# Shaping a nanobody against an HPF/RaiA family protein

The surface this nanobody covers consists of neighbouring helices and their flanking loops on an HPF/RaiA family ribosome-associated protein from Pseudomonadota. It offers a hydrophobic patch bordered by polar and charged side chains.

Target sequence: MQVQVNTDRQIQGGESLARWVEQETLTRLARFREYLTRVEVFLSDENAGKAGASDKRCRMEARPAGRPPVTVTATADKVADAFIATTDKLVRALETDIGRGKNHKGSDTIRTADGE

Starting nanobody: EVQLVESGGRLVRTGGSLRLSCAASGRTVRTLTMGWFRQAPGKEREVVAAIFSGSDITWHADFVKGRFTISRDNAKNTVYLQMNSLKPEDTAVYYCAADRYGPLGDDYDYWGQGTQVTVSS

The two are predicted to dock like this:
């Protein structure tokens, strides 16, 4: 799984932020490593220099092999909060995408069969 | 809850060096993004340097690059700011701050009391 991070010039942190986001993306999406070929992360400031709650945006595009990409976005007051929120949405979307692409019984229900 | 206690601020001469310390309690500093901020009289508070949660990745503002270095000692649960080649423009109250995820920005969750650094001619 390859991760690419793109930041708008208005986003402070430069290469250090990009390295941190790459590391966090690899860690948080580790269970999808064999499902995804590529993840792109886009960070932007929608209203740079102007007051505005939730003016930082993250967009993530995850590409499964041989499948359409899954794209999610979120906004927040802080860059990292937007990134974390978008990552959480992506995890949920990928879980759903895997379920649609698979039509095999039992796998999704085995761990909850006994009602522990 | 996280508590942060800064120390080391004092009067120094231009060209001098100073190390600030920030002792943390309540949570391990490695699990937090730790930052140093400064605020001069009449100016907005600005981020000086940060060390990002769960990593050894650091960031330094351009106005301090090559002069200031952030570091973290996990065994002592302490973050440092080594300040070299100090200029009168570096005179400010310096704050240690911590946030769960805020790599850069202005609204960290936890703040220290601040320590005054004064650089004289």

Numbering runs sequentially along each chain, without an antibody scheme. All structures and binding effects here are computed, not measured.

At the start, the binder's CDR2 lies along the target helix bearing S16, L17, R19, W20 and Q23. CDR3 reaches target Q12, G13, L17, W20, A80 and I84, while its aspartates gather around target K78. The starting nanobody is the first lead.

## 1. M to I at position 34, P to S at position 103

With these substitutions, the binder is predicted to end up binding better. Position 34, in CDR1, has no stable target contact in either form. In CDR3, P103 rests against target L17, W20 and A80, whereas serine only grazes target V79. The contacts do not explain the gain, and neither substitution can be credited alone. Both are carried forward in the current lead.

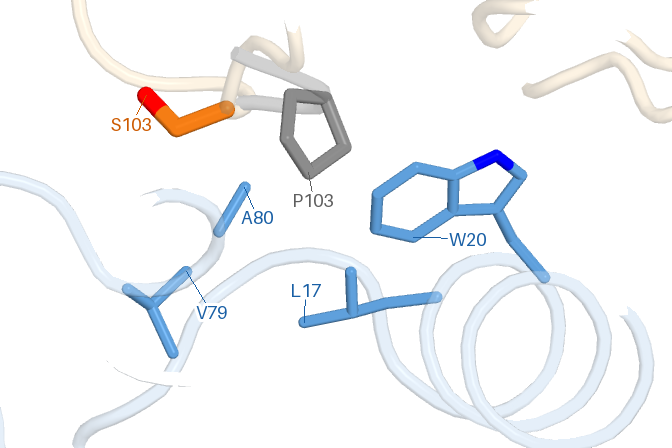
P to S at position 103 beside target L17, W20, V79 and A80, with the old side chain gray, the new one orange and target residues blue. Here and below, any dashes link polar atoms that lie close in one sampled model; only those that persist from model to model count as bonds in the text.

## 2. D to W at position 99, Y to L at position 101

This CDR3 pair greatly weakens predicted binding. In the current lead, D99 forms a salt bridge with target K78, despite sitting near the like-charged target D81, and Y101 lies against target I84. The variant cannot be placed reliably on the target, so lost charge pairing and aromatic packing are only plausible causes.

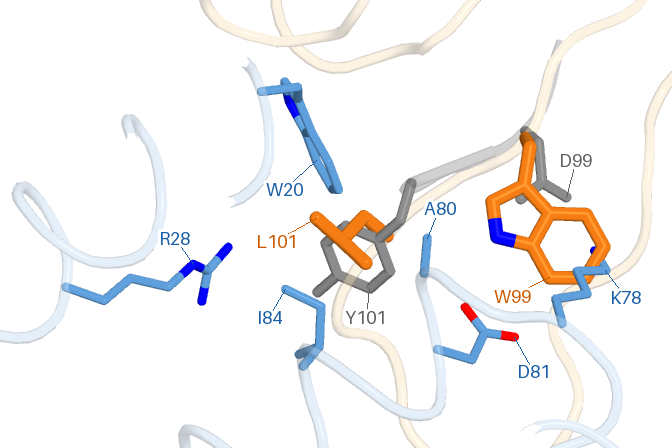
D to W at position 99 and Y to L at position 101, overlaid on the earlier pose near target K78, D81 and I84.

## 3. W to T at position 59, G to L at position 105

This variant is modelled as a severely compromised binder, with no dependable pose. In the current lead, W59 of CDR2 covers target G13 and S16, while G105 of CDR3 has no lasting contact. Threonine offers much less surface than tryptophan, and replacing glycine may restrict the loop.

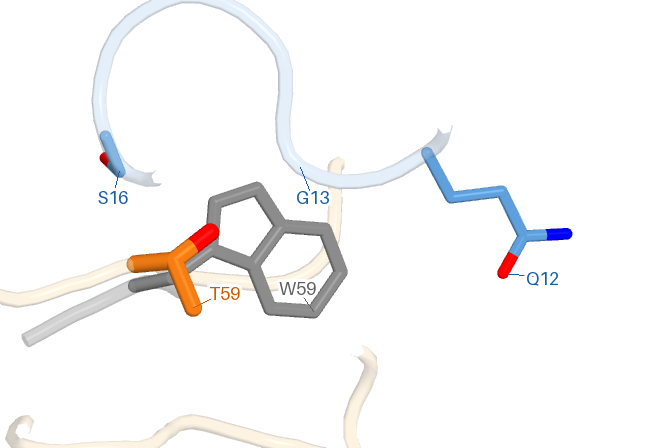
W to T at position 59, with target Q12, G13 and S16.

## 4. L to S at position 104, G to N at position 105

As for this pair, the binder is expected to bind far worse. Binder L104 normally leans on the target loop at Q12 and G13. The new arrangement is uncertain, but a short polar serine probably cannot cover the same area, and the lost glycine may also matter.

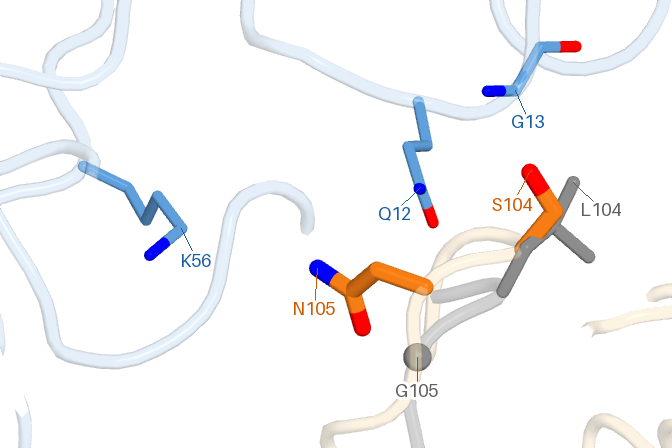
L to S at position 104 and G to N at position 105, with target Q12, G13 and K56.

## 5. D to S at position 99, S to G at position 103

Trimming these CDR3 side chains sharply weakens computed binding. Serine cannot reproduce the salt bridge from binder D99 to target K78. Binder S103 only brushes target V79, though glycine there could loosen the loop. No trustworthy pose emerges to support either explanation.

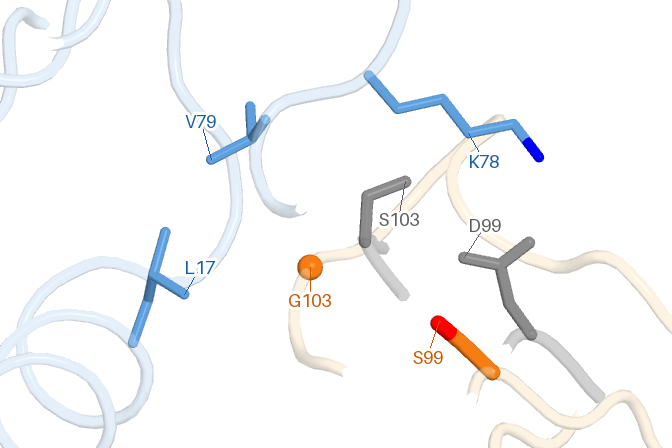
D to S at position 99 and S to G at position 103, with target L17, K78 and V79.

## 6. G to F at position 102, D to E at position 107

This variant behaves in the prediction as a greatly improved binder. Binder G102 hardly reaches target A80, but F102 settles against target G13, S16, L17 and W20. Binder E107 keeps the aspartate's packing and backbone hydrogen bond with target K78.

The neighbours adjust too. Binder Y101 gains contact with target W20, and D99 no longer sits close to target D81, while binder F52 and W59 give up target L17 and G13, respectively. An aromatic ring covering hydrophobic surface is the likeliest explanation, although it is not tested alone. Both substitutions join the current lead.

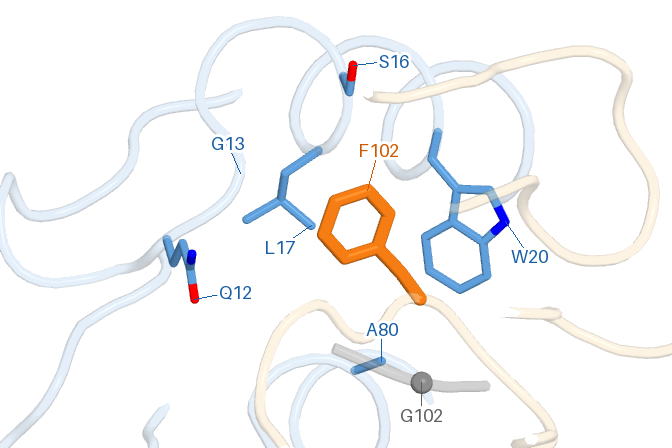
G to F at position 102, with target G13, S16, L17, W20 and A80.

## 7. S to T at position 53, S to A at position 55

After these CDR2 substitutions, predicted binding ends up far worse. Binder S53 makes a backbone hydrogen bond with target W20, whereas T53 has no persistent contact. Binder S55 skims target W20 and Q23, and alanine skims only Q23. Threonine's branch near the backbone may shift the loop, a reminder that similar side chains need not be interchangeable.

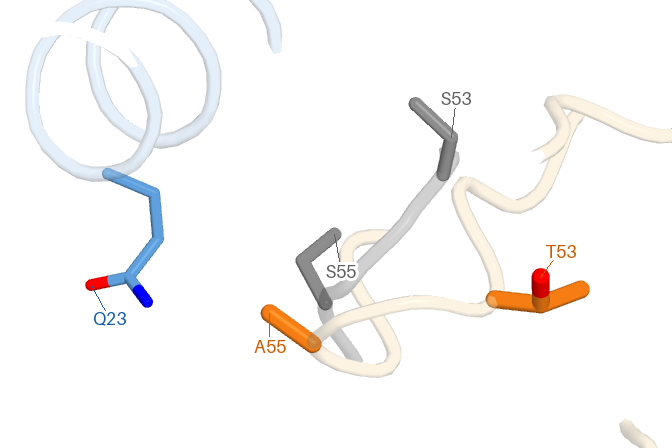
S to T at position 53 and S to A at position 55 near target Q23, with the old binder overlaid on the new pose.

## 8. Y to G at position 101, L to S at position 104

Shrinking these CDR3 residues greatly weakens modelled binding. In the current lead, Y101 spans target W20, A80 and I84, and L104 meets target Q12. The variant has no reliable placement, plausibly because so much nonpolar surface is gone.

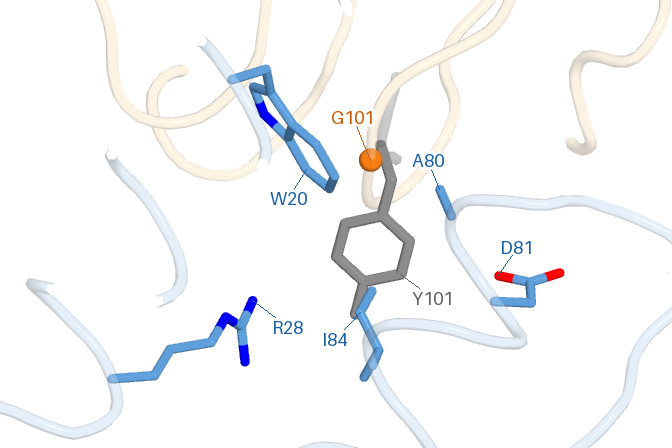
Y to G at position 101, with target W20, A80 and I84.

## 9. W to T at position 59, G to T at position 105

This variant is predicted to be a compromised binder. Binder W59 presses on target S16, which threonine scarcely reaches, while position 105 stays in faint contact with target Q12. Binder T58 also loses its backbone hydrogen bond to target S16, and binder L104 and E107 stop packing against target Q12 and K78. The disturbance thus appears to involve both loops.

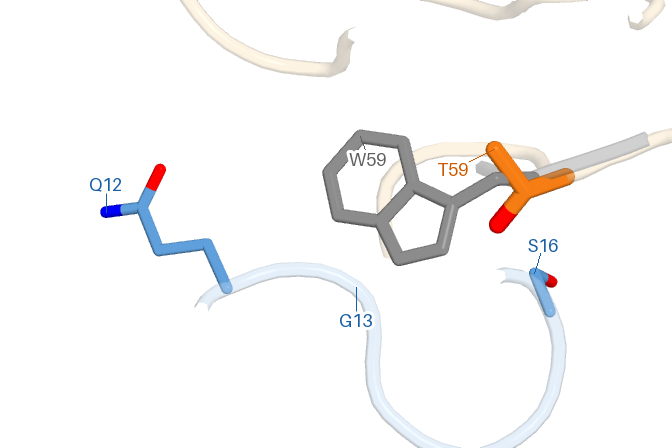
W to T at position 59, with target Q12, G13 and S16.

## 10. W to T at position 59, L to S at position 104

As for this combination, computed binding ends up far worse. Packing against target S16 and Q12 dwindles to glancing contact at the substituted positions. Binder I57 and T58 also lose their hold on target S16, and E107 stops packing against target K78. The larger side chains may help seat their neighbours.

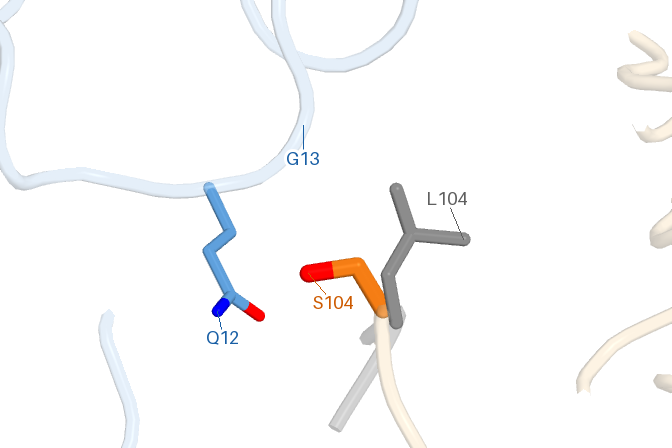
L to S at position 104, with target Q12 and G13.

## 11. F to Y at position 52, S to V at position 53

This CDR2 pair weakens predicted binding. Binder Y52 lies against target W20 as phenylalanine does, but V53, branched like threonine, loses the backbone hydrogen bond to it. Binder S55 gains a hydrogen bond to target Q23, and W59 replaces F102 against target G13. Farther away, binder D99 and D109 lose their salt bridges to target K78, suggesting that the losses outweigh the gains.

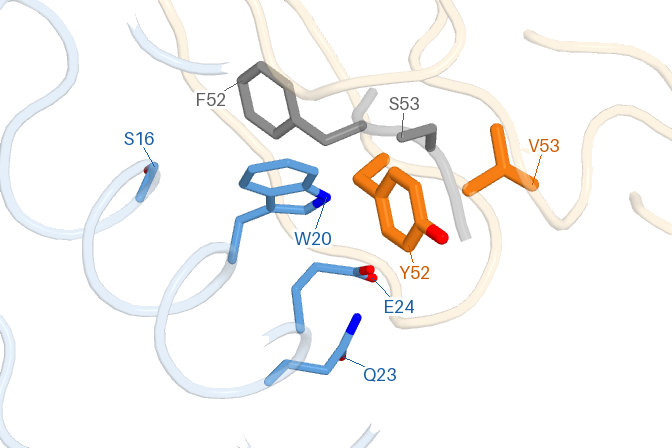
F to Y at position 52 and S to V at position 53, with target S16, W20, Q23 and E24.

## 12. F to N at position 52, S to R at position 53

This variant is modelled as a much poorer binder. Both original residues engage target W20, F52 through packing and S53 through a backbone hydrogen bond. Removing the ring and adding a long charged neighbour probably suits that tryptophan badly, but the pose is too uncertain to tell.

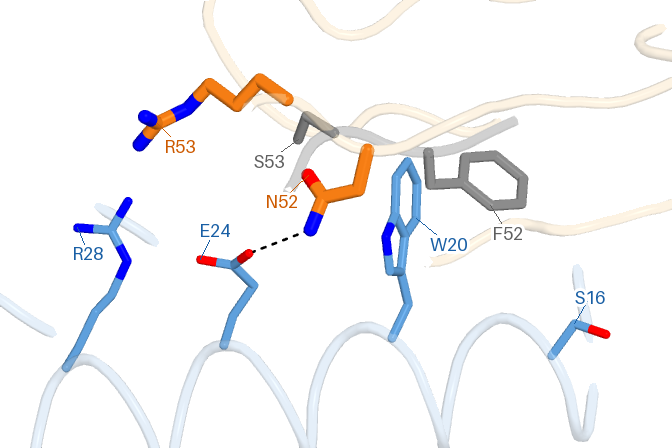
F to N at position 52 and S to R at position 53, with target S16, W20, E24 and R28.

## 13. Y to F at position 101, L to N at position 104

With this pair, the binder is expected to bind far worse, and its position on the target is unresolved. Binder residue 101, which covers target W20, A80 and I84 in the current lead, loses only a hydroxyl. Binder residue 104, previously against target Q12, turns polar. Either substitution could be responsible.

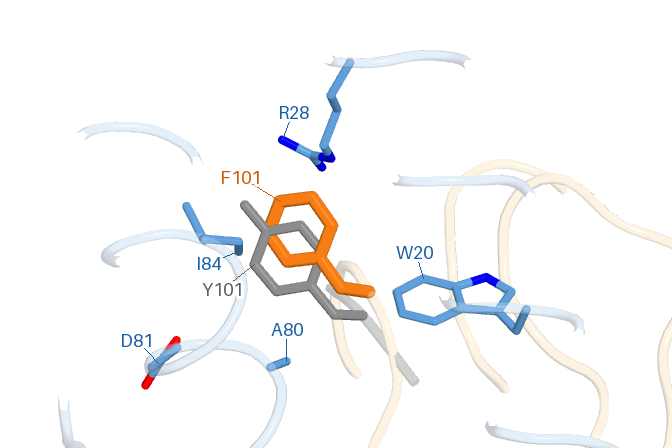
Y to F at position 101, with target W20, R28, A80, D81 and I84.

## 14. F to K at position 102, L to H at position 104

These more polar CDR3 residues severely weaken computed binding. They replace the binder's ring against target G13, S16, L17 and W20 and its leucine against target Q12. No dependable pose results, though burying a charged lysine on that largely nonpolar patch would presumably be costly.

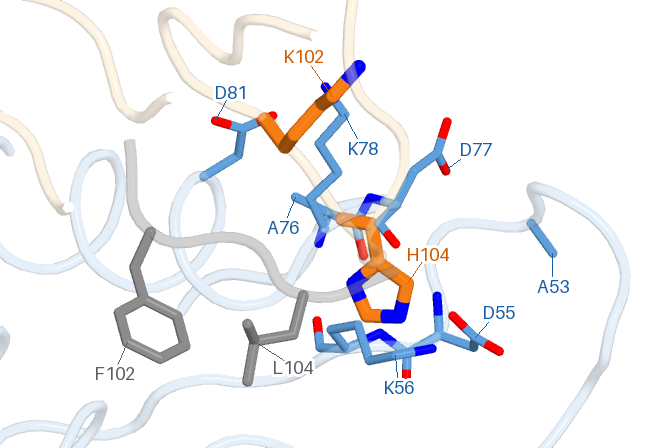
F to K at position 102 and L to H at position 104, overlaid on the earlier pose, with target D55, K56, D77, K78 and D81.

## 15. S to Y at position 53, S to V at position 55

This variant is predicted to be a heavily compromised binder. Binder Y53 retains the backbone hydrogen bond to target W20, and V55 turns a light touch on target W20 and Q23 into packing. Binder F52 gains target S16, but I57 loses target W20. Crowding is possible, yet the contacts do not clearly explain so large a drop.

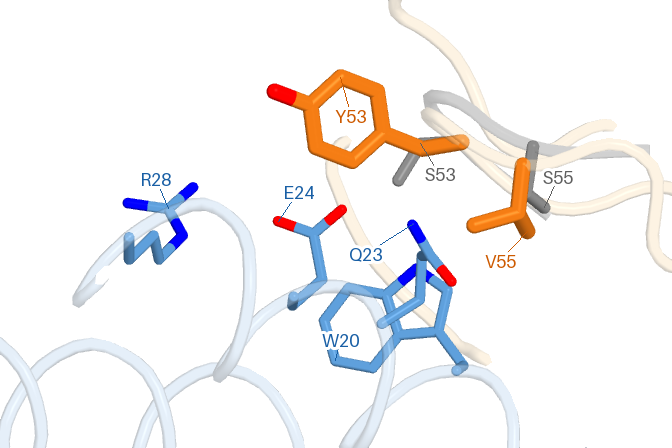
S to Y at position 53 and S to V at position 55, with target W20, Q23, E24 and R28.

## 16. S to Y at position 53, G to L at position 54

As for these substitutions, modelled binding ends up worse. Binder positions 53 and 54 keep their backbone hydrogen bonds to target W20 and Q23, and the tyrosine adds packing against target E24. The contacts offer no explanation, although replacing glycine might strain the loop.

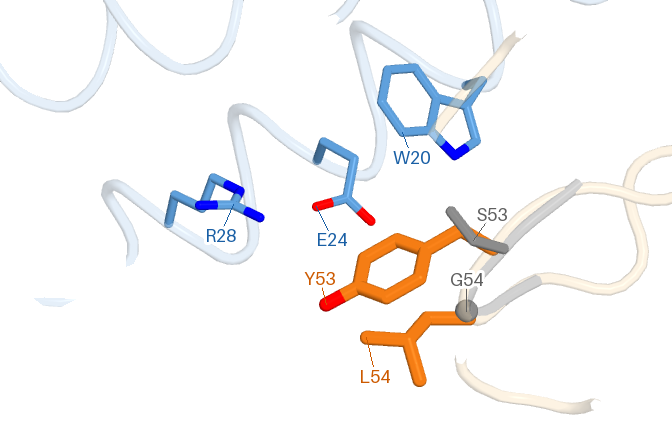
S to Y at position 53 and G to L at position 54, with target W20, E24 and R28.

## 17. I to Q at position 57, E to W at position 107

This pair, spanning CDR2 and CDR3, weakens predicted binding. Binder I57 lies across target S16, R19 and W20; glutamine keeps R19 and hydrogen bonds to the S16 backbone, but leaves W20. Binder W107 preserves the contacts with target K78 and adds target D77. Meanwhile, binder F52 trades target W20 for S16, and binder T58 and W59 lose target S16. Poorer seating of CDR2 is a plausible cause.

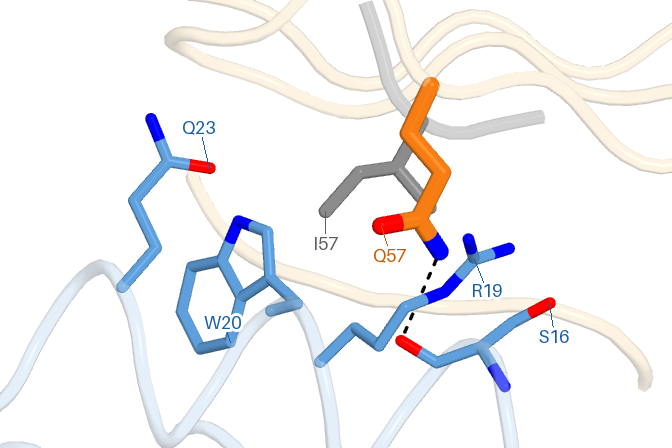
I to Q at position 57, with target S16, R19, W20 and Q23.

## What this target wants from a binder

The best design overall is variant 6, which carries I34, F102, S103 and E107. It is predicted to bind far better than the starting nanobody, with a confidently modelled interface.

Final nanobody: EVQLVESGGRLVRTGGSLRLSCAASGRTVRTLTIGWFRQAPGKEREVVAAIFSGSDITWHADFVKGRFTISRDNAKNTVYLQMNSLKPEDTAVYYCAADRYFSLGDEYDYWGQGTQVTVSS

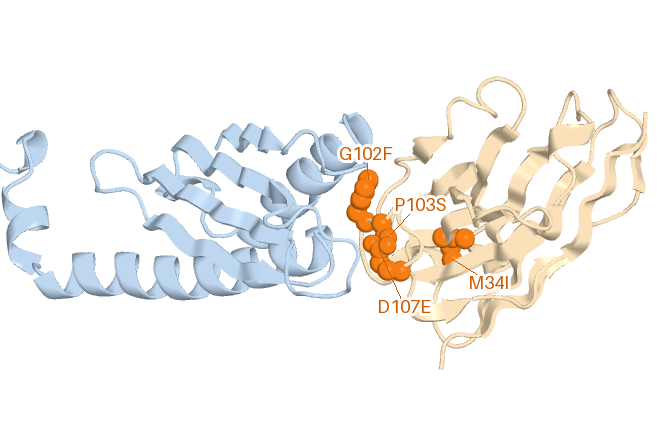
The final complex, with the target pale blue, the binder pale orange and side chains that differ from the start as orange spheres.

Because the substitutions come in pairs, preferences at single positions remain inferences. The predictions favor aromatic and aliphatic cover around target W20, supplied by binder F52, I57, Y101 and F102. F102 extends that cover to target G13, S16 and L17, and Y101 to target A80 and I84. Alongside, they favor bulky binder W59 and L104 against target S16 and Q12.

At target K78, they favor acidic partners at binder positions 99 and 109, with E107 adding packing and a backbone hydrogen bond. In CDR2, they favor keeping the small S53, G54 and S55, along with the backbone hydrogen bonds from binder positions 53, 54 and 58 to the target helix.

They argue against shrinking the hydrophobic side chains or making them polar, removing the charge at position 99, adding branching or bulk at positions 53 to 55, and perhaps replacing G105. Extra contacts alone do not ensure better predicted binding, so check what each substitution costs its neighbours.